# Designing a minibinder for ribosomal protein uL11

The target is large ribosomal subunit protein uL11 from Candidatus Parvarchaeota.

Target sequence: MKVKVKLIIEGGKATPAPPLGPKITQLGLKSPEVVKKINDATKDYEGLKVPVEIEVDKQTKEYSVKVYSPPTSQLLIKAAKLEKGFGDRKESASISFDMVKEIAKQKLPNSLAKTEQGVINEILGSCVSMGLKVDGKDPREFIKKQG

Starting binder: GSGERLEELKEFAEMVTDYAEELFDAIQDEDEEEARRVIRGLRRLVRRFIRRNGSRALRAMVEEAFEMAINFLEDEEEREELRRYLREVLELFQ

Co-folded model of the target and the binder:
């Protein structure tokens, strides 16, 4: 009775144009309505590719939209640009440790790491790989061992 | 500078994720010809960026984009097919 449609869309910028609109219409749903709900649900991920699942009950036409987390590197780049979004020329890109923690909380439900600290350490590793500093310092200074 | 590197990494991350989406779609559609076309394009992208950037970040971005798509597939055979494609791309990072 229920059908799932899995899509990867640009957050906040889904449109009823092909290929999304026709897929929604084939489910018996109104494309503009569903697109609006997708955009509302993915607003915090504007400009990022976001996995989205639509589950539809074919008899009742009730549906739900589930949003999954974008890749960590995209979240980090977005955060770094917001910190530097004033057009600063700069020596090296940096994000705050508070932002690292916020991203970790976003990632934890879908992460293989079992603790928030584990996810934080993974994110810090990504920062090292990307050449991002954390609070202007080497991200490795923030890594904590399980203890 | 680091601003230019971040913009290049942003471009790469966006393009790799686009390729992962295309590959996800091709696998769901059982369109092997399209999947191979996507992989050829992605390998070309990776080669271009490796020349100008440290490969550690690029490899991680590829892995993240593919894991997003792999975890989103429901069929284990589709997941294994996508993992095989991932390995074809990762060999460029040797």
């Amino acid at each position: 009775m229920k059908v799932k449609v899995k899509l990867i869309i640009e957050g906040g910028k889904a449109t009823p144009a092909p290929p999304l609109g026709p897929k929604i219409t084939q489910l018996g749903l109104k494309s503009p309505e569903v697109v609006k709900k997708i955009n509302d649900a993915t607003k915090d991920y504007e400009g990022l590719k976001v996995p989205v699942e639509i589950e539809v009950d074919k008899q009742t036409k009730e549906y739900s939209v589930k949003v999954y987390s974008p890749p960590t590197s995209q979240l980090l780049i977005k955060a770094a640009k917001l910190e530097k979004g004033f057009g600063d020329r700069k020596e090296s890109a940096s994000i705050s440790f508070d932002m690292v923690k916020e991203i970790a909380k976003q990632k934890l439900p879908n992460s293989l790491a079992k603790t928030e600290q584990g996810v934080i350490n993974e994110i810090l590793g990504s920062c090292v790989s990307m050449g991002l500093k954390v609070d202007g310092k080497d991200p490795r200074e923030f890594i904590k061992k399980q203890g | 500078g680091s601003g230019e590197r971040l913009e290049e990494l942003k471009e790469f991350a966006e393009m790799v994720t686009d390729y992962a989406e295309e590959l996800f779609d091709a696998i769901q559609d059982e369109d092997e010809e399209e999947a191979r076309r996507v992989i050829r394009g992605l390998r070309r992208l990776v080669r271009r960026f490796i020349r100008r950037n440290g490969s550690r970040a690029l490899r991680a971005m590829v892995e993240e984009a593919f894991e997003m798509a792999i975890n989103f597939l429901e069929d284990e055979e589709e997941r294994e097919e996508l993992r095989r494609y991932l390995r074809e791309v990762l060999e460029l990072f040797q």

All structures and binding changes here are computed by a model, not measured.

## 1. M61->E

Binder M61, in helix 3, rests against target S73 and M130. Is the M61->E variant predicted to be a poorer binder than the starting design?

Prediction: Yes, a poorer binder, so M61 stays. The model cannot place this variant reliably, leaving its contacts unknown. Burying a charge beside the target's nonpolar M130 is probably costly.

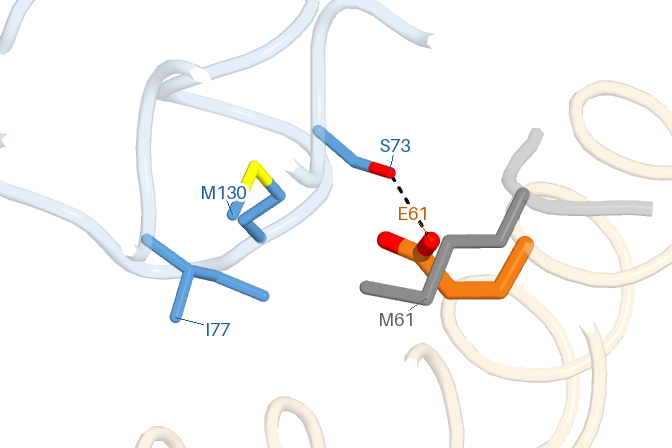
M61->E beside target S73, I77 and M130, with the old side chain gray, the new one orange and target residues blue. Here and below, any dashes link polar atoms that lie close in one sampled model; the text goes by what most predictions agree on, which may be fewer bonds.

## 2. F72->Y

Binder F72, in helix 3, lies against target K6, P51, V52, E53 and Y68, and its backbone hydrogen-bonds to that lysine. Is the F72->Y variant expected to bind better than the starting design, worse, or the same?

Prediction: Worse, and the swap is dropped. No dependable binding arrangement emerges. The added hydroxyl may make the rigid side chain too long for this spot.

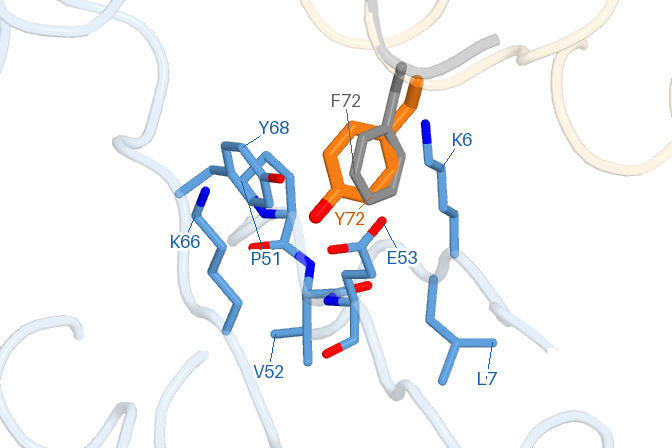
F72->Y with target K6, P51, V52, E53 and Y68.

## 3. F72->Q

The same binder phenylalanine covers the target's strands around K6 and P51. What does F72->Q do to predicted affinity?

Prediction: It raises it, making this the best design so far. Glutamine touches target K6, I8 and P51 and hydrogen-bonds to the backbone of target L7 and V52. Its amide probably satisfies backbone groups that a ring cannot. Elsewhere, binder Q28 gains a hydrogen bond to target K23 and binder R56 meets target S129, while binder F24 leaves target K6.

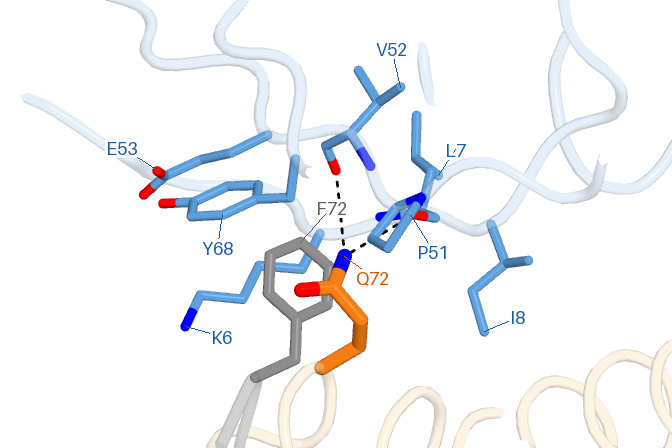
F72->Q with target K6, L7, I8, P51 and V52.

## 4. E64->D

Binder E64, in helix 3, touches target P71 and hydrogen-bonds to the side chain and backbone of target S73. Does the E64->D variant gain or lose modelled affinity?

Prediction: Neither; it is about unchanged, and E64 stays. Aspartate keeps those hydrogen bonds and adds one to the backbone of target T72, while binder M61 and Q72 lose touch with target S73 and I8, respectively. Either acid seems to suit the start of this target helix.

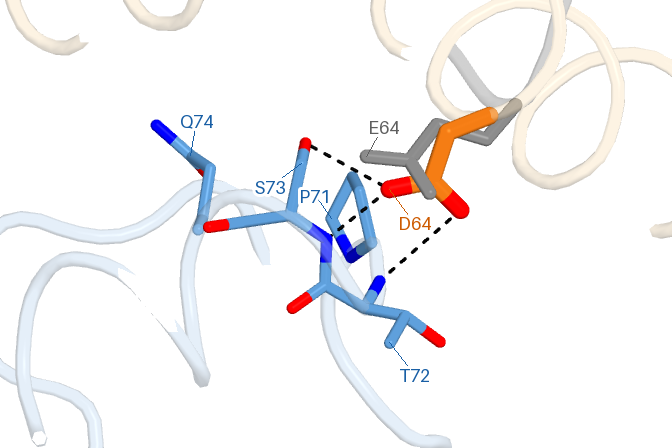
E64->D with target P71, T72, S73 and Q74.

## 5. Q72->M

Binder Q72 hydrogen-bonds to the backbone of target L7 and V52. Is the Q72->M variant predicted to be a poorer binder than the best design so far?

Prediction: Yes, a poorer binder, so Q72 remains. Methionine contacts target K6, P51 and Y68 without those bonds, and binder Q28 loses its bond to target K23. Since methionine is similar in size and flexibility, glutamine's advantage likely lies in its amide.

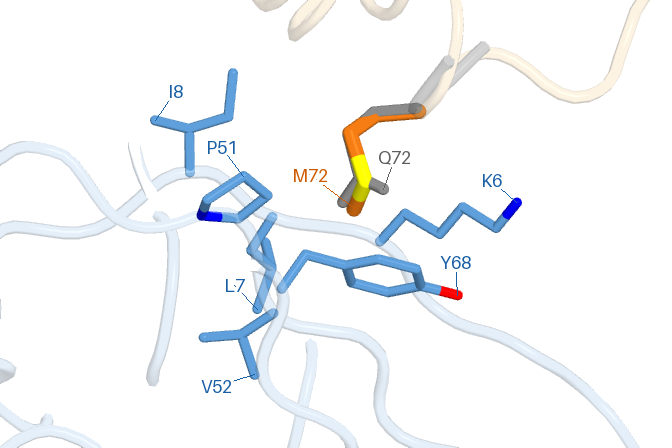
Q72->M with target K6, L7, P51, V52 and Y68.

## 6. D25->N

Binder D25, in helix 1, forms a salt bridge with target K23. Is the D25->N variant expected to bind better than the best design so far, worse, or the same?

Prediction: Better, and the swap is kept. Asparagine only grazes target P19 and K23, and binder R56 loses contact with target S129. The contacts do not explain this gain.

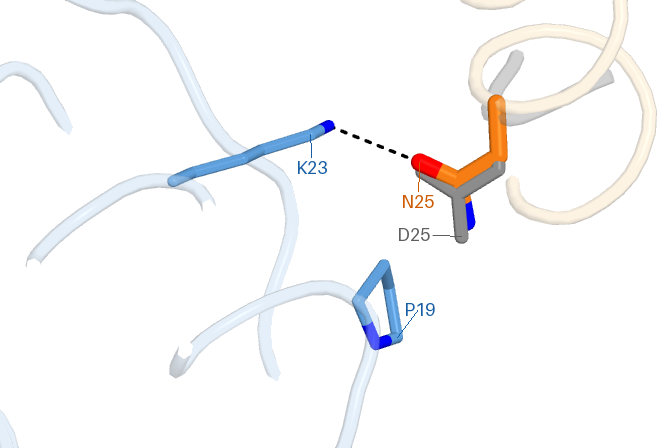
D25->N with target P19 and K23.

## 7. S2->A, A60->K and E64->D

Binder S2, in helix 1, brushes target E91, S92, A93 and G131. In helix 3, binder A60 has no consistent partner, while binder E64 meets target P71 and hydrogen-bonds to target T72 and S73. What do S2->A, A60->K and E64->D together do to predicted affinity?

Prediction: They raise it, and all three carry forward. Binder A2 touches target S92, and binder D64 keeps the bonds to target S73. Binder K60 hydrogen-bonds to target S126 and lies along target S129 and M130. Binder L6 gains contact with target I77, A80 and K81, while binder R5, L9 and A57 lose contacts at target S129 or M130.

Lysine's reach is a plausible contributor, and E64->D alone made little difference earlier, but no single swap can be credited.

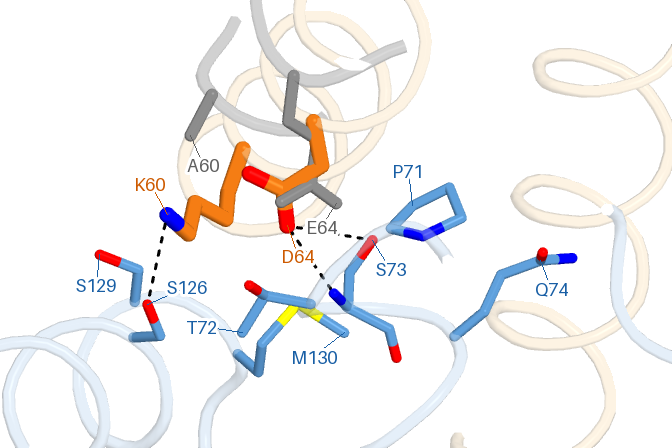
E64->D and A60->K with target P71, T72, S73, S126, S129 and M130.

## 8. K60->R

Binder K60 hydrogen-bonds to target S126 and touches target S129 and M130. Does the K60->R variant gain or lose modelled affinity?

Prediction: Neither, so K60 stays. Arginine still reaches both serines but lacks the hydrogen bond and the methionine contact, and binder M61 parts from target S73 and M130. A long, positive side chain may be enough here.

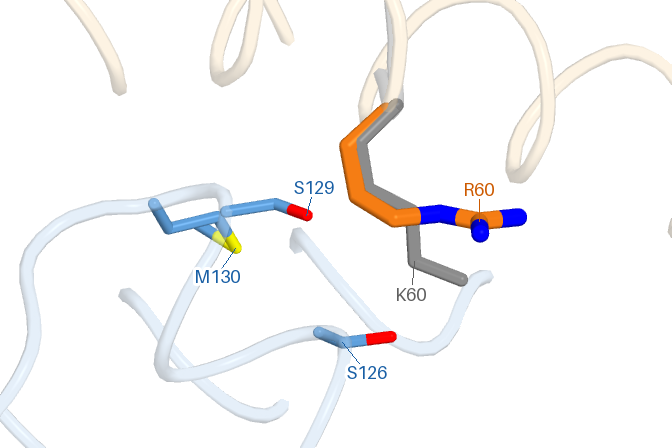
K60->R with target S126, S129 and M130.

## 9. A57->R

Binder A57, in helix 3, touches target M130 and shares a backbone-to-backbone hydrogen bond with target S129. Is the A57->R variant predicted to be a poorer binder than the best design so far?

Prediction: No, a roughly equivalent binder, and A57 stays. Arginine keeps the methionine contact but loses the bond. Binder A13 and T17 gain hydrogen bonds to target Q74, while binder M61 leaves target S73, so gains and losses may cancel.

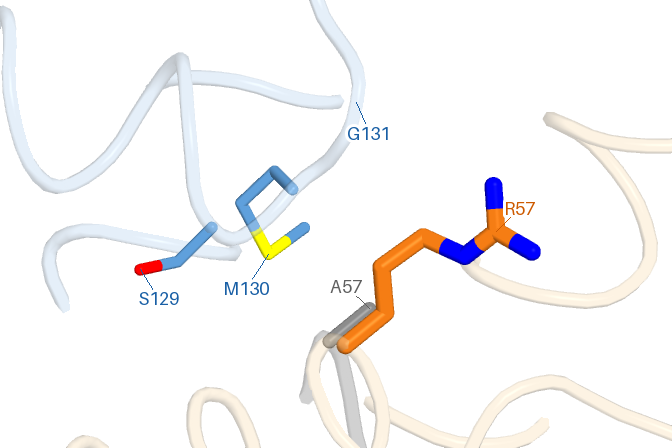
A57->R with target S129, M130 and G131.

## 10. T17->G

Binder T17, in helix 1, sits against target K49 and Q74. Is the T17->G variant expected to bind better than the best design so far, worse, or the same?

Prediction: Better, and G17 is adopted. Glycine hardly reaches either residue, but the backbone of binder A13 now hydrogen-bonds to target Q74, and binder N25 bonds to target K23. Binder M61 loses contact with target S73. Although glycine usually destabilizes helices, removing a branched side chain may let this one settle more comfortably against the target.

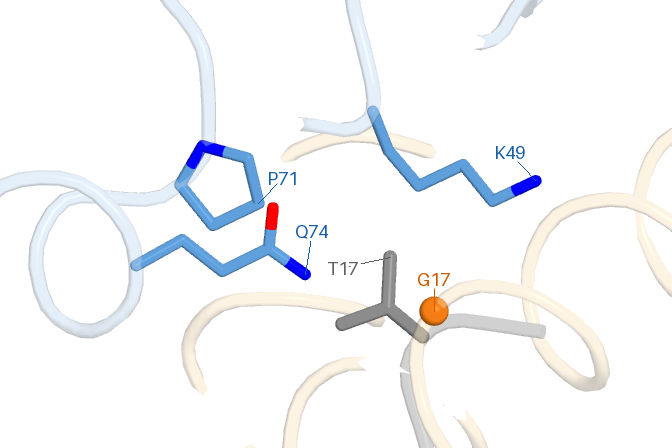
T17->G with target K49, P71 and Q74.

## 11. G3->E

Binder G3, early in helix 1, only skims target G87. What does G3->E do to predicted affinity?

Prediction: It leaves it about unchanged, so G3 remains. Glutamate finds no lasting partner on the target and probably faces solvent.

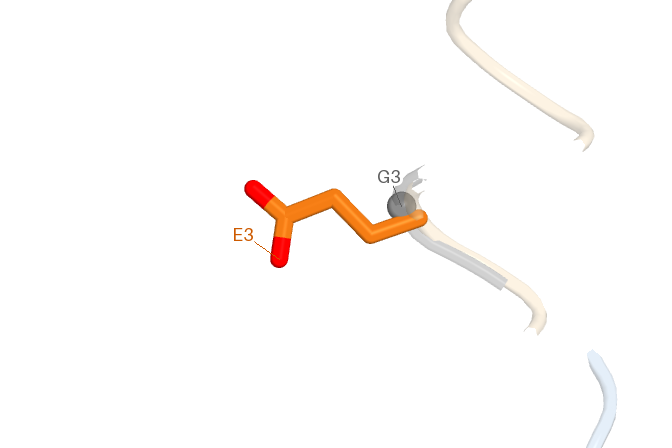
G3->E, with no target residue near enough to be drawn.

## 12. E74->M

Binder E74, in a loop, touches target K6 and sits near the like charge of target E53. Does the E74->M variant gain or lose modelled affinity?

Prediction: Neither, and E74 stays. Methionine also touches target K6. Removing the charge may relieve repulsion while giving up a comparable attraction to nearby target lysines.

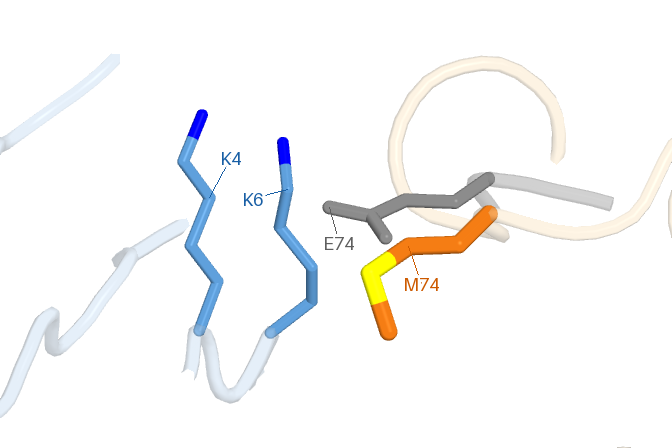
E74->M with target K4 and K6.

## 13. A2->R

Binder A2 rests on S92 in a target loop. Is the A2->R variant predicted to be a poorer binder than the best design so far?

Prediction: No, a comparable binder, so A2 is retained. Arginine instead contacts target K90 and hydrogen-bonds to its backbone, while binder M61 meets target I77. A bond at the rim may add little because water competes for it.

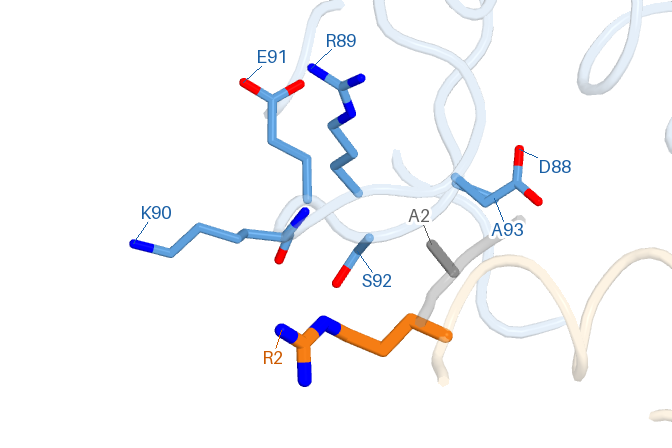
A2->R with the target loop from D88 to A93.

## 14. L6->I

Binder L6, in helix 1, nestles against target I77, A80 and K81. Is the L6->I variant expected to bind better than the best design so far, worse, or the same?

Prediction: About the same, and L6 stays. Isoleucine touches target A93 instead, suggesting that this area accepts more than one nonpolar fit.

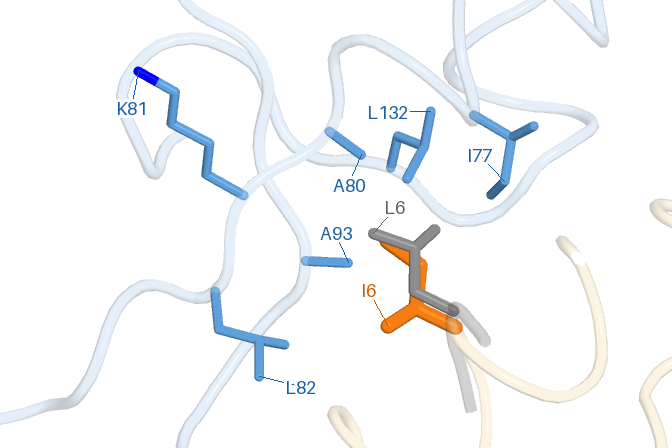
L6->I with target I77, A80, K81 and A93.

## 15. R56->D

Binder R56, in helix 3, leans on target S129. What does R56->D do to predicted affinity?

Prediction: It leaves it essentially unchanged, so R56 remains. Aspartate scarcely reaches the serine. With both shortening and charge reversal tolerated, this contact probably contributes little.

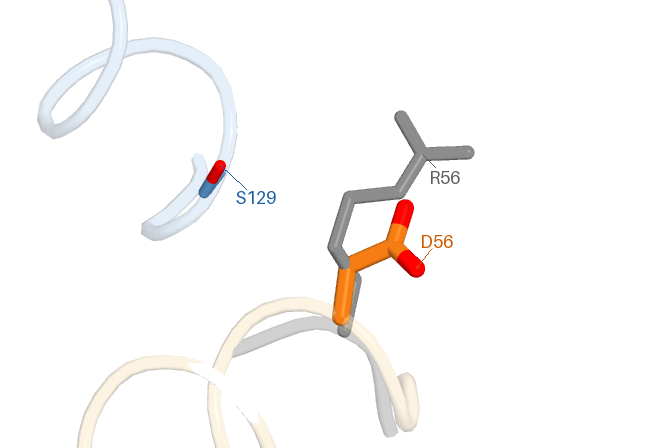
R56->D with target S129.

## 16. Q28->D

Binder Q28, in helix 1, hydrogen-bonds to target K23. Does the Q28->D variant gain or lose modelled affinity?

Prediction: Neither, and Q28 stays. Aspartate forms a salt bridge with target K23, binder N25 loses its bond to that lysine, and binder Q72 gains contact with target I8. One way of holding the lysine seems to replace another.

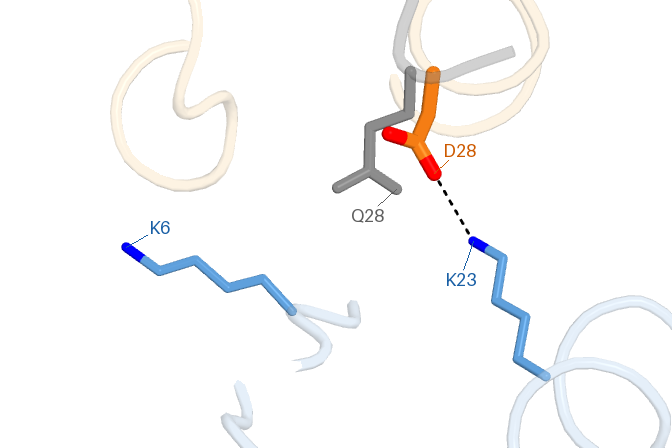
Q28->D with target K6 and K23.

## Which design is best overall?

The design from variant 10 is predicted to bind far better than the start, with a confidently modelled interface. It carries S2->A, T17->G, D25->N, A60->K, E64->D and F72->Q.

Final binder: GAGERLEELKEFAEMVGDYAEELFNAIQDEDEEEARRVIRGLRRLVRRFIRRNGSRALRKMVEDAFEMAINQLEDEEEREELRRYLREVLELFQ

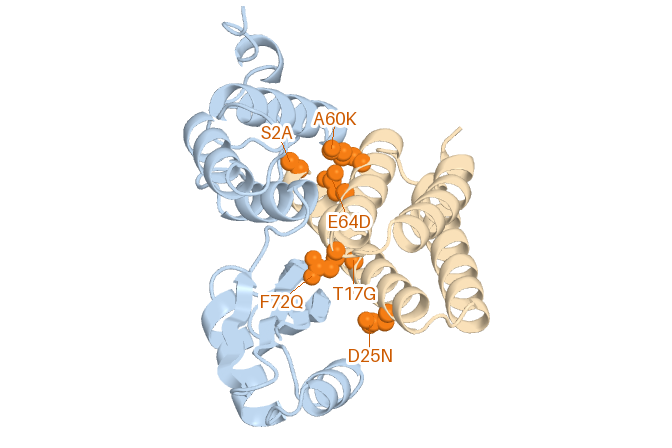
The final complex, with the target pale blue, the binder pale orange and side chains that differ from the start as orange spheres.

## What does this target want from a binder?

Along binder helix 3, the predictions favor glutamine at 72 for the backbone of target L7 and V52, either acid at 64 for target S73, and methionine over glutamate at 61 beside target M130. A long, positive side chain at 60 appears to suit target S126 and S129, though its benefit is not isolated.

Along helix 1, they favor glycine over threonine at 17 and asparagine over aspartate at 25, and accept leucine or isoleucine at 6. Several positions support the modelled interface but are untested: nonpolar binder F24 and M68 cover target I8, acidic binder D18 and E21 pair with target K49, and binder E7 pairs with target K81.

The swaps to avoid, by these predictions, are glutamate at 61 and an aromatic residue or methionine in place of glutamine at 72. The single swaps tried at binder positions 2, 3, 28, 56, 57 and 74 bring no clear predicted gain, even when they add a hydrogen bond or salt bridge.